# Mutating a minibinder against an Lrp/AsnC family transcriptional regulator

The target is an Lrp/AsnC family transcriptional regulator from Actinomycetes.

Target sequence: MDEIDQTIVNLLRTDGRTSYAELARRVGLTAPSVQDRVTKLEKNGIITGYKAVVDSETIGLGITALIGIIPDNSADHLDICERLRAIPQIESCYFLAGVECYQLKVRVPKMGDLETLIHRVGAIPGVAQTRTTITLSTKWEDRPQPVPPEQAGP

Starting binder: GEEERRIRIRREGASPARIAMSRMFQYAERALARDDDLAVTIDNNKLGEDSAELRVVLRRADDDDGDEVASRTYRAVRNEDGTISLRIRGRRR

Modelled complex:
């Protein structure tokens, strides 16, 4: 991925609706040339998709919480992960080194929904404990980090 | 101070975990309604099908780790007669 591609990715991560014409102006190419580059970035799996970013509270998801999962000694971690994947309220799932095997970020409308979710997660075979922290606010999330510069070779 | 309460509950279809969790969430929800500056942590310790232990900790939210303001531990167990015994221990600073 060359420097032009990095710039295109950075611009699209900041504003996914940036037109090919605007991208072309920013990188000094023609719109067809930028379109070819974007198509290759998508085909090669560097750009994996485009999504609207929404305010969770405005769409009725007023409770955000982090749930840590502590497995029992004989837990099947792959089975736990697959069961977690089926729960749409879990927006992120990270496999961890340490006593907690998974850290989840969840969003639900109300405290009663969080209660139901914690019970459902705790009932998964192999889950010995959960630890839930209810967030007070999200300060920022999913902020795009610029593509790291490639290491220059001789 | 520390406080302790013990309650015996007969409710068809109830589990110790769901009883304890329902009571704990009622407490947490009331606390947050009075003071939205509190951070809440909930530990759910699944002890077995017939028993459960939950702990809720309330802390003052600030720039550093907040000091614990209160905590409660809910221990529930199904008795031989089918009722559920719920023990609630609380601490407030």
């Amino acid at each position: 991925m060359d420097e032009i591609d990095q710039t295109i990715v950075n611009l699209l991560r900041t504003d996914g609706r940036t037109s090919y014409a605007e991208l072309a102006r920013r990188v000094g190419l023609t719109a067809p040339s930028v379109q070819d580059r974007v198509t290759k970035l998508e085909k090669n799996g560097i750009i994996t998709g485009y999504k609207a970013v929404v305010d969770s509270e405005t769409i009725g998801l007023g409770i955000t919480a982090l749930i840590g999962i502590i497995p029992d000694n004989s837990a099947d971690h792959l089975d736990i992960c697959e069961r977690l994947r089926a729960i749409p309220q879990i927006e992120s799932c990270y496999f961890l080194a340490g006593v907690e095997c998974y850290q989840l970020k969840v969003r639900v409308p109300k405290m009663g929904d969080l209660e139901t979710l914690i019970h459902r997660v705790g009932a998964i075979p192999g889950v010995a404990q959960t630890r839930t922290t209810i967030t007070l606010s999200t300060k920022w999330e999913d902020r795009p980090q610029p593509v790291p510069p490639e290491q220059a070779g001789p | 101070g520390e406080e302790e309460r013990r309650i015996r509950i007969r409710r068809e279809g109830a589990s110790p975990a769901r009883i304890a969790m329902s009571r704990m969430f009622q407490y947490a929800e009331r606390a947050l309604a009075r003071d939205d500056d509190l951070a809440v942590t909930i530990d759910n310790n699944k002890l077995g099908e017939d028993s459960a232990e939950l702990r809720v900790v309330l802390r003052r939210a600030d720039d550093d780790d907040g000091d614990e303001v209160a905590s409660r531990t809910y221990r529930a167990v199904r008795n031989e007669d089918g009722t559920i015994s719920l023990r609630i221990r609380g601490r407030r600073r």

All structures and outcomes here are computed rather than measured.

## The binder's helix and pairing strand

What happens with Met21Tyr, at a binder helix position that lies against target Glu115, Ile118 and His119?

The mutation is predicted to destabilize the complex severely. No reliable bound arrangement emerges, so there are no new contacts to inspect. The rigid ring may be too bulky for this spot on the target helix.

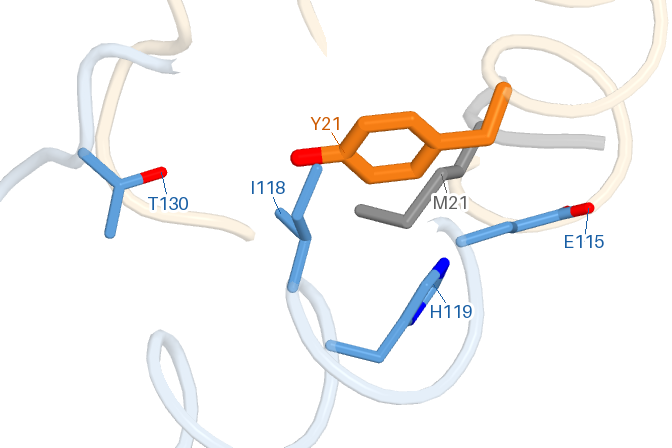
Met21Tyr near target Glu115, Ile118 and His119, with the old side chain gray, the new one orange and target residues blue. Throughout, dashed lines are the polar contacts of just the one model drawn; only those that persist from model to model count as bonds in the text.

Binder Asp43 forms a salt bridge with target Arg131, while binder Lys46 hydrogen-bonds to the target backbone at Gly122, Val127 and Ala128. How does Asp43Asn + Lys46Tyr fare?

Predicted binding is greatly reduced, and the binder cannot be placed with confidence. Removing the charges behind those polar contacts is a plausible cause, though neither mutation can be blamed individually.

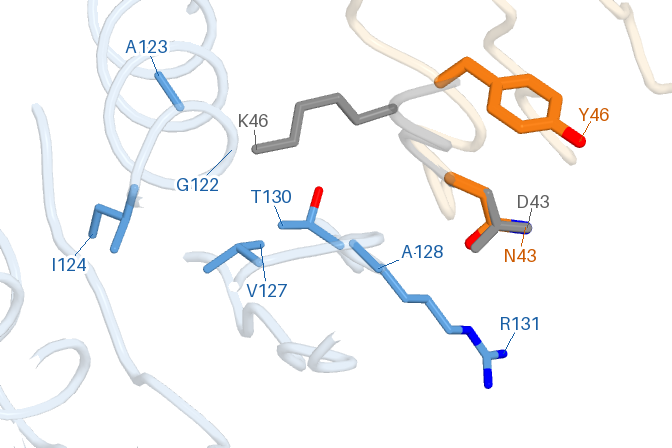
Asp43Asn + Lys46Tyr with target Gly122, Val127, Ala128 and Arg131.

Ala52, on another binder strand, has no consistent contact with the target. What does Ala52Val do?

It scores above the starting design and becomes the current lead. Valine makes no lasting target contact either, so the interface offers no explanation. Its preference for strands may steady the binder's own sheet.

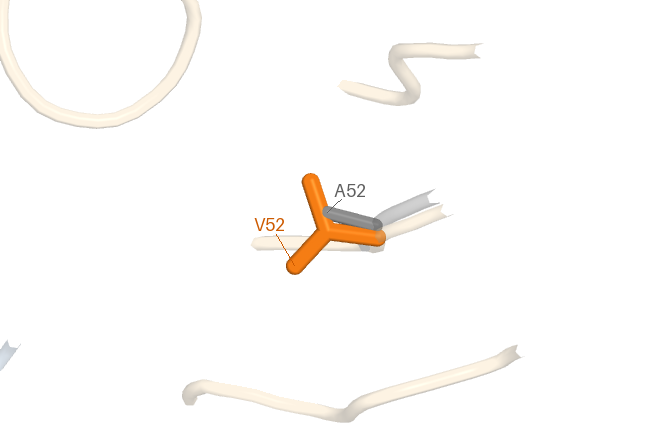
Ala52Val, with no target residue near enough to be drawn.

Glu29 in the binder helix rests against target Met111. What follows from Glu29Ile?

The mutation is expected to hurt and is dropped. Isoleucine meets the same methionine, leaving the loss unexplained by contacts. A hydrophobic neighbor is evidently not reason enough to replace a charged residue.

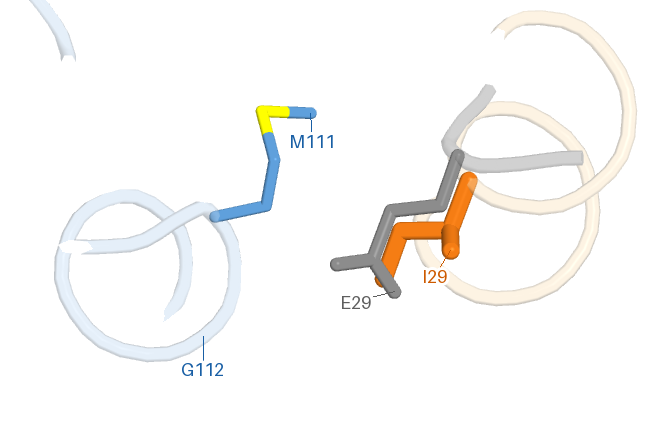
Glu29Ile beside target Met111 and Gly112.

In the current lead, binder Met21 touches target Glu115 and Ile118, and binder Asn44 pairs backbone to backbone with target Thr130. How does Met21Leu + Asn44Leu compare?

This variant is predicted to improve binding, and both mutations are carried forward. Binder Leu21 sits against target Ile118 and His119, while Leu44 keeps the backbone bond. Leucines may suit the nonpolar surface around target Ile118, but this variant alone cannot divide the credit.

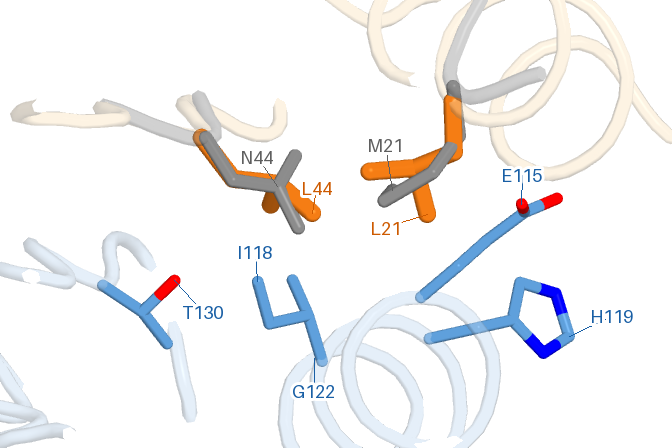
Met21Leu + Asn44Leu with target Glu115, Ile118, His119 and Thr130.

Binder Ala17 grazes target His119, and binder Lys46 still bonds to the backbone of target Gly122, Val127 and Ala128. What is the effect of Ala17Pro + Lys46Glu?

The pair scores below the current lead. Pro17 remains a marginal contact, and Glu46 loses the hydrogen bonds, merely brushing target Ala128. Other contacts shift too, with binder Leu21 trading target Ile118 for Glu115. Backbone carbonyls near the end of the target helix probably favor lysine's positive charge, which glutamate and the earlier tyrosine lack, although the proline may also contribute.

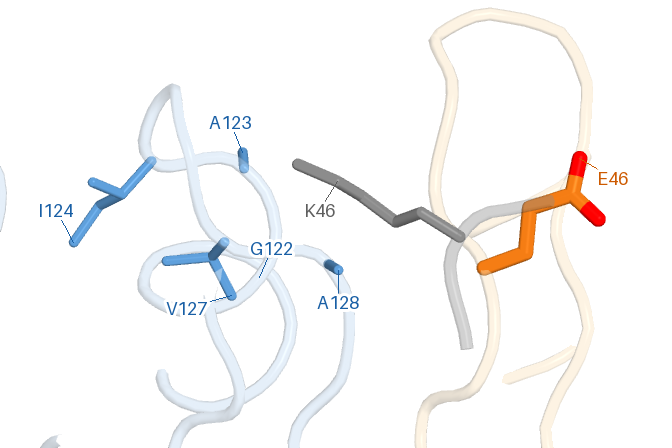
Lys46Glu with target Gly122, Ile124, Val127 and Ala128.

Binder Leu44 pairs with target Thr130 through its backbone. What happens on reverting it with Leu44Asn, while Leu21 stays?

Predicted binding is reduced, so leucine is retained. The backbone bond survives, and this single change isolates a benefit from the leucine side chain. It may fill nonpolar space better or help the strand hold its shape.

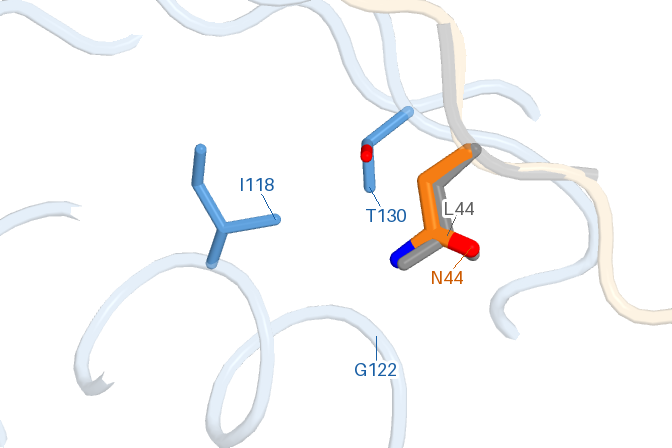
Leu44Asn near target Ile118, Gly122 and Thr130.

## Around target Met111 and Ile134

Neither Ala28 in the binder helix nor Ala39 in its pairing strand touches the target consistently. How does Ala28Ile + Ala39Gly fare?

It is predicted to stabilize the complex and becomes the current lead. Binder Ile28 just reaches target Met111, and Gly39 lightly touches target Leu136. Such faint contacts explain little. A subtle adjustment of fit is possible, and either mutation could be responsible.

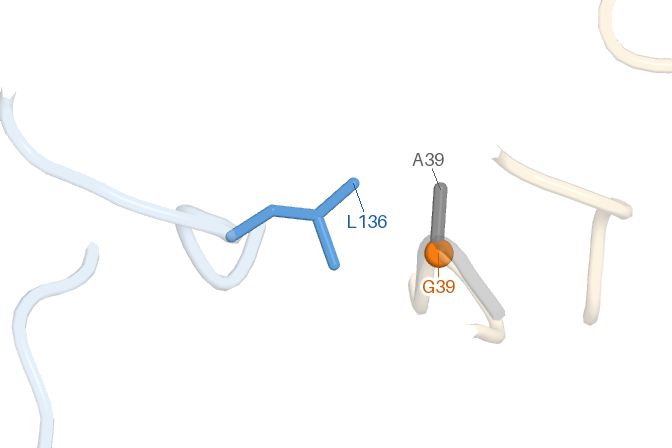
Ala39Gly beside target Leu136.

Binder Phe25 nestles among target Met111, Leu114, Glu115 and Ile118, and binder Asp43 makes its salt bridge to target Arg131. What does Phe25Tyr + Asp43Asn do?

The variant scores far below the current lead. Tyr25 keeps target Met111 and Glu115 and gains Gly112, but loses Leu114 and Ile118. Asn43 touches target Arg131 without a salt bridge. The hydroxyl may be hard to bury, displacing the ring from the hydrophobic patch. However, Asp43Asn also appears in an earlier large loss and may share the blame.

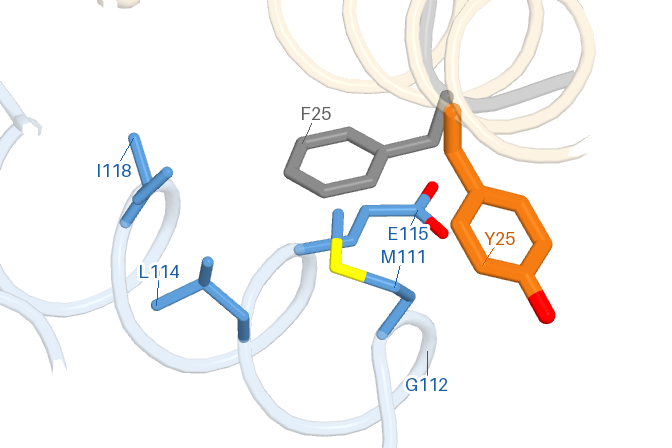
Phe25Tyr with target Met111, Gly112, Leu114, Glu115 and Ile118.

Binder Val40 both leans on target Ile134 and hydrogen-bonds to its backbone. What comes of Val40Ile?

Predicted binding is essentially unchanged, and valine stays. Isoleucine preserves both interactions, suggesting that either branched side chain is sufficient here.

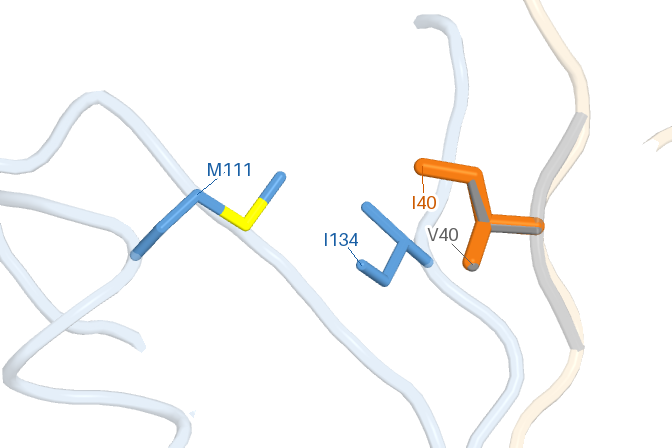
Val40Ile with target Met111 and Ile134.

## Along the strand pairing and the polar rim

Binder Ile42 shares a backbone hydrogen bond with target Thr132. How does Ile42Asn compare?

It is predicted to impair binding. The bond to Thr132 persists, but binder Lys46 loses a hydrogen bond that it makes to the backbone of target Ile124 in the current lead. As at position 44, a hydrophobic side chain probably seats the strand better than asparagine does.

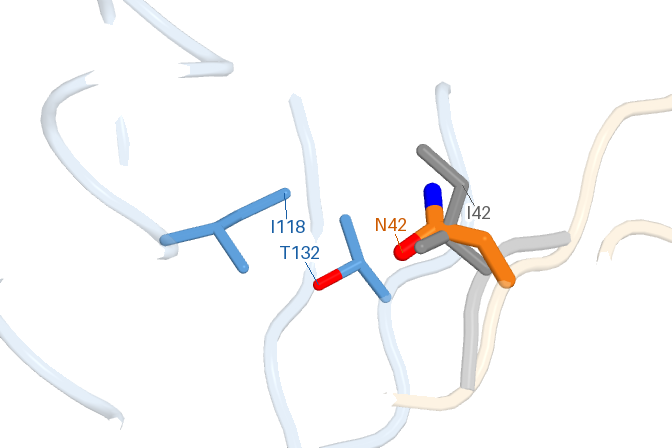
Ile42Asn near target Ile118 and Thr132.

Binder Ser22 only skims target Glu115, while binder Asp43 pairs its charge with target Arg131. What results from Ser22Arg + Asp43Thr?

The variant scores about level with the current lead and is not adopted. Arg22 gains a salt bridge to target Glu115, while Thr43 gives up the one to Arg131 and touches target Gln129, which binder Asn45 no longer contacts. The gain and loss may cancel, or neither bridge may matter much.

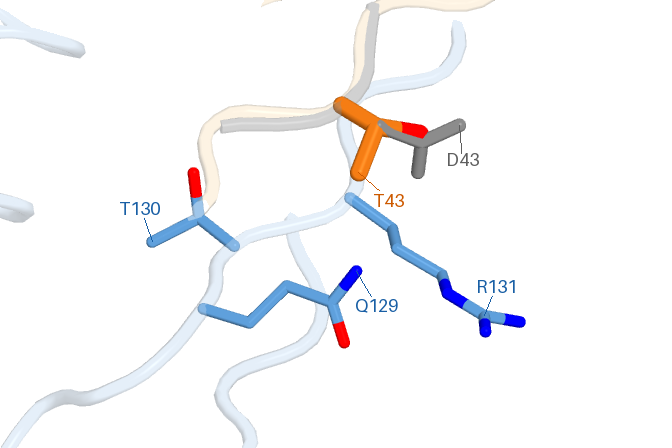
Asp43Thr with target Gln129, Thr130 and Arg131.

What does Ser22Asn do on its own, replacing the same binder serine at the edge of target Glu115?

It makes no clear difference to predicted binding, so serine remains. Asparagine forms hydrogen bonds with Glu115, but these may only repay the cost of displacing water from the polar groups.

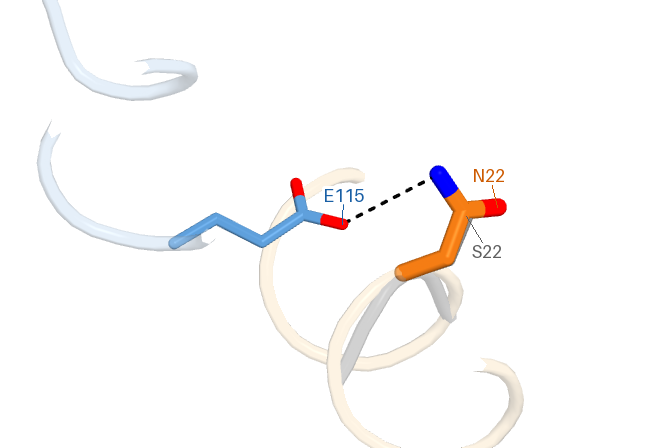
Ser22Asn beside target Glu115.

Binder Asn45 lies against target Gln129, and Ala61, in a binder loop, brushes target Leu136. How does Asn45Ser + Ala61Val fare?

The pair is expected neither to help nor to hurt, and is left out. Ser45 adds a hydrogen bond to target Gln129, and Val61 makes fuller contact with target Leu136. These sites may be too peripheral for closer contact to count.

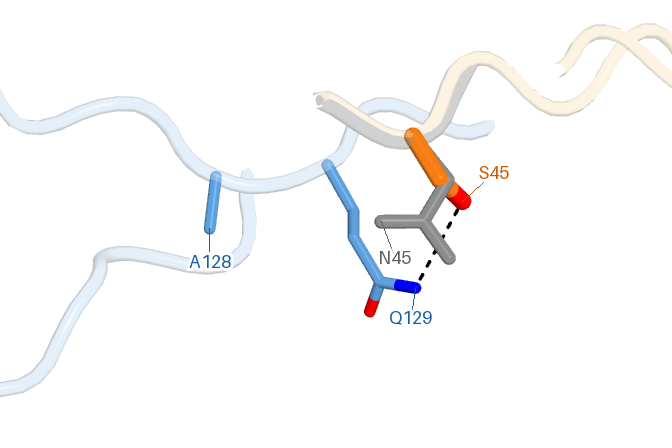
Asn45Ser with target Ala128 and Gln129.

Binder Arg18 makes glancing contact with target Glu115 and His119, and binder Leu44 pairs with target Thr130. What is the effect of Arg18His + Leu44Ile?

Together they are predicted to destabilize the complex. His18 keeps only a faint contact with target His119. Ile44 holds the backbone bond and reaches target Ile118, but binder Leu21 loses that residue and binder Lys46 loses its bond to target Ile124. Branching closer to the backbone may crowd neighboring side chains, though losing the arginine could also matter.

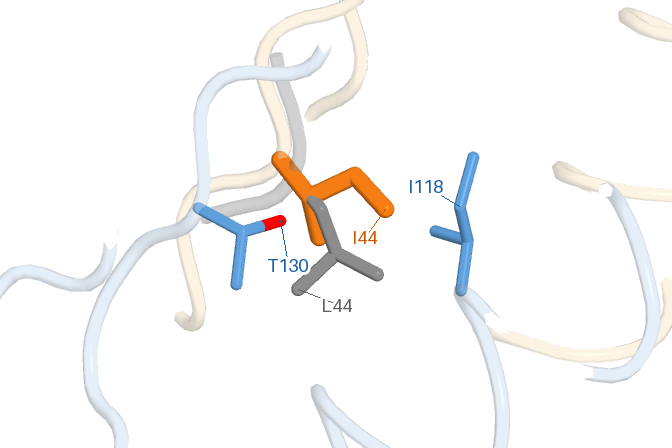
Leu44Ile with target Ile118 and Thr130.

With binder Val40 paired to target Ile134 and binder Asn45 against target Gln129, how does Val40Ile + Asn45Lys compare?

Predicted binding is about the same, and the current lead stands. Both new residues keep the contacts of the old ones, consistent with the tolerance already seen at these positions.

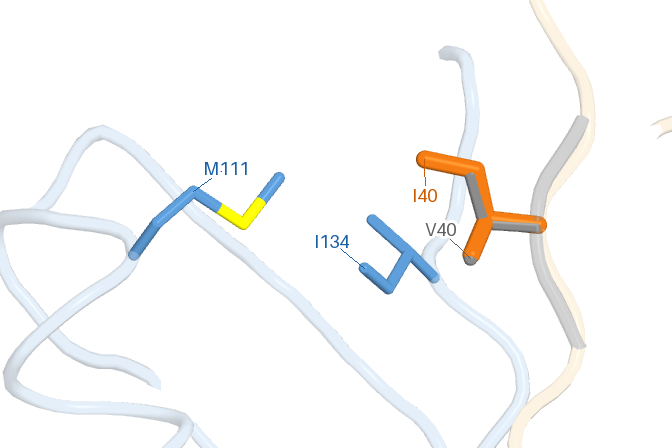
Val40Ile near target Met111 and Ile134.

## The interface as a whole

The best design carries Met21Leu + Ala28Ile + Ala39Gly + Asn44Leu + Ala52Val. It scores far above the starting binder, and its interface is predicted with confidence.

Final sequence: GEEERRIRIRREGASPARIALSRMFQYIERALARDDDLGVTIDLNKLGEDSVELRVVLRRADDDDGDEVASRTYRAVRNEDGTISLRIRGRRR

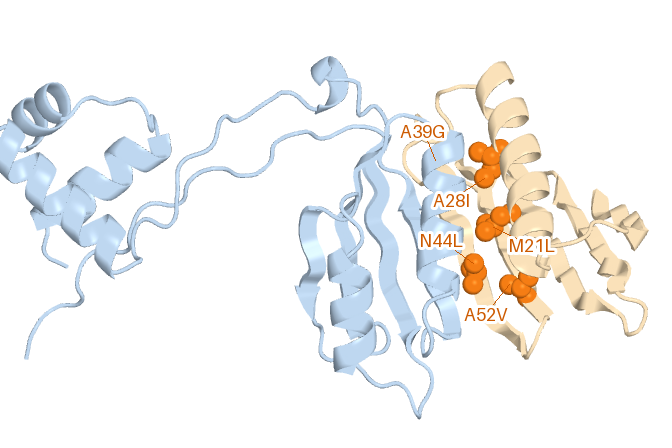
The final complex, with the target pale blue, the binder pale orange and side chains that differ from the start as orange spheres.

The predictions favor a binder that pairs a strand with the target's strand and lays a helix against the target's helix. Binder positions 40, 42, 44 and 46 make backbone bonds to target Ile134, Thr132, Thr130 and Ala128, respectively. Their side chains still matter: the favored choices are valine or isoleucine at 40, isoleucine at 42 and leucine at 44. Lysine appears to suit 46, where it reaches the backbone of target Gly122, Ile124 and Val127, although it is only ever replaced alongside another mutation.

On the binder helix, the predictions favor Phe25 against target Met111, Leu114 and Ile118, with a medium-sized nonpolar residue at 21. Away from the contact surface, they favor valine at binder position 52. Extra polar contacts from binder positions 22 and 45 bring no evident gain.

The binder choices to avoid, by these predictions, are tyrosine at 21, isoleucine in place of Glu29, and asparagine at 42 or 44. Paired mutations also cast doubt on tyrosine at 25, asparagine at 43, tyrosine or glutamate at 46, proline at 17, histidine at 18 and isoleucine at 44, without isolating the cost of any one.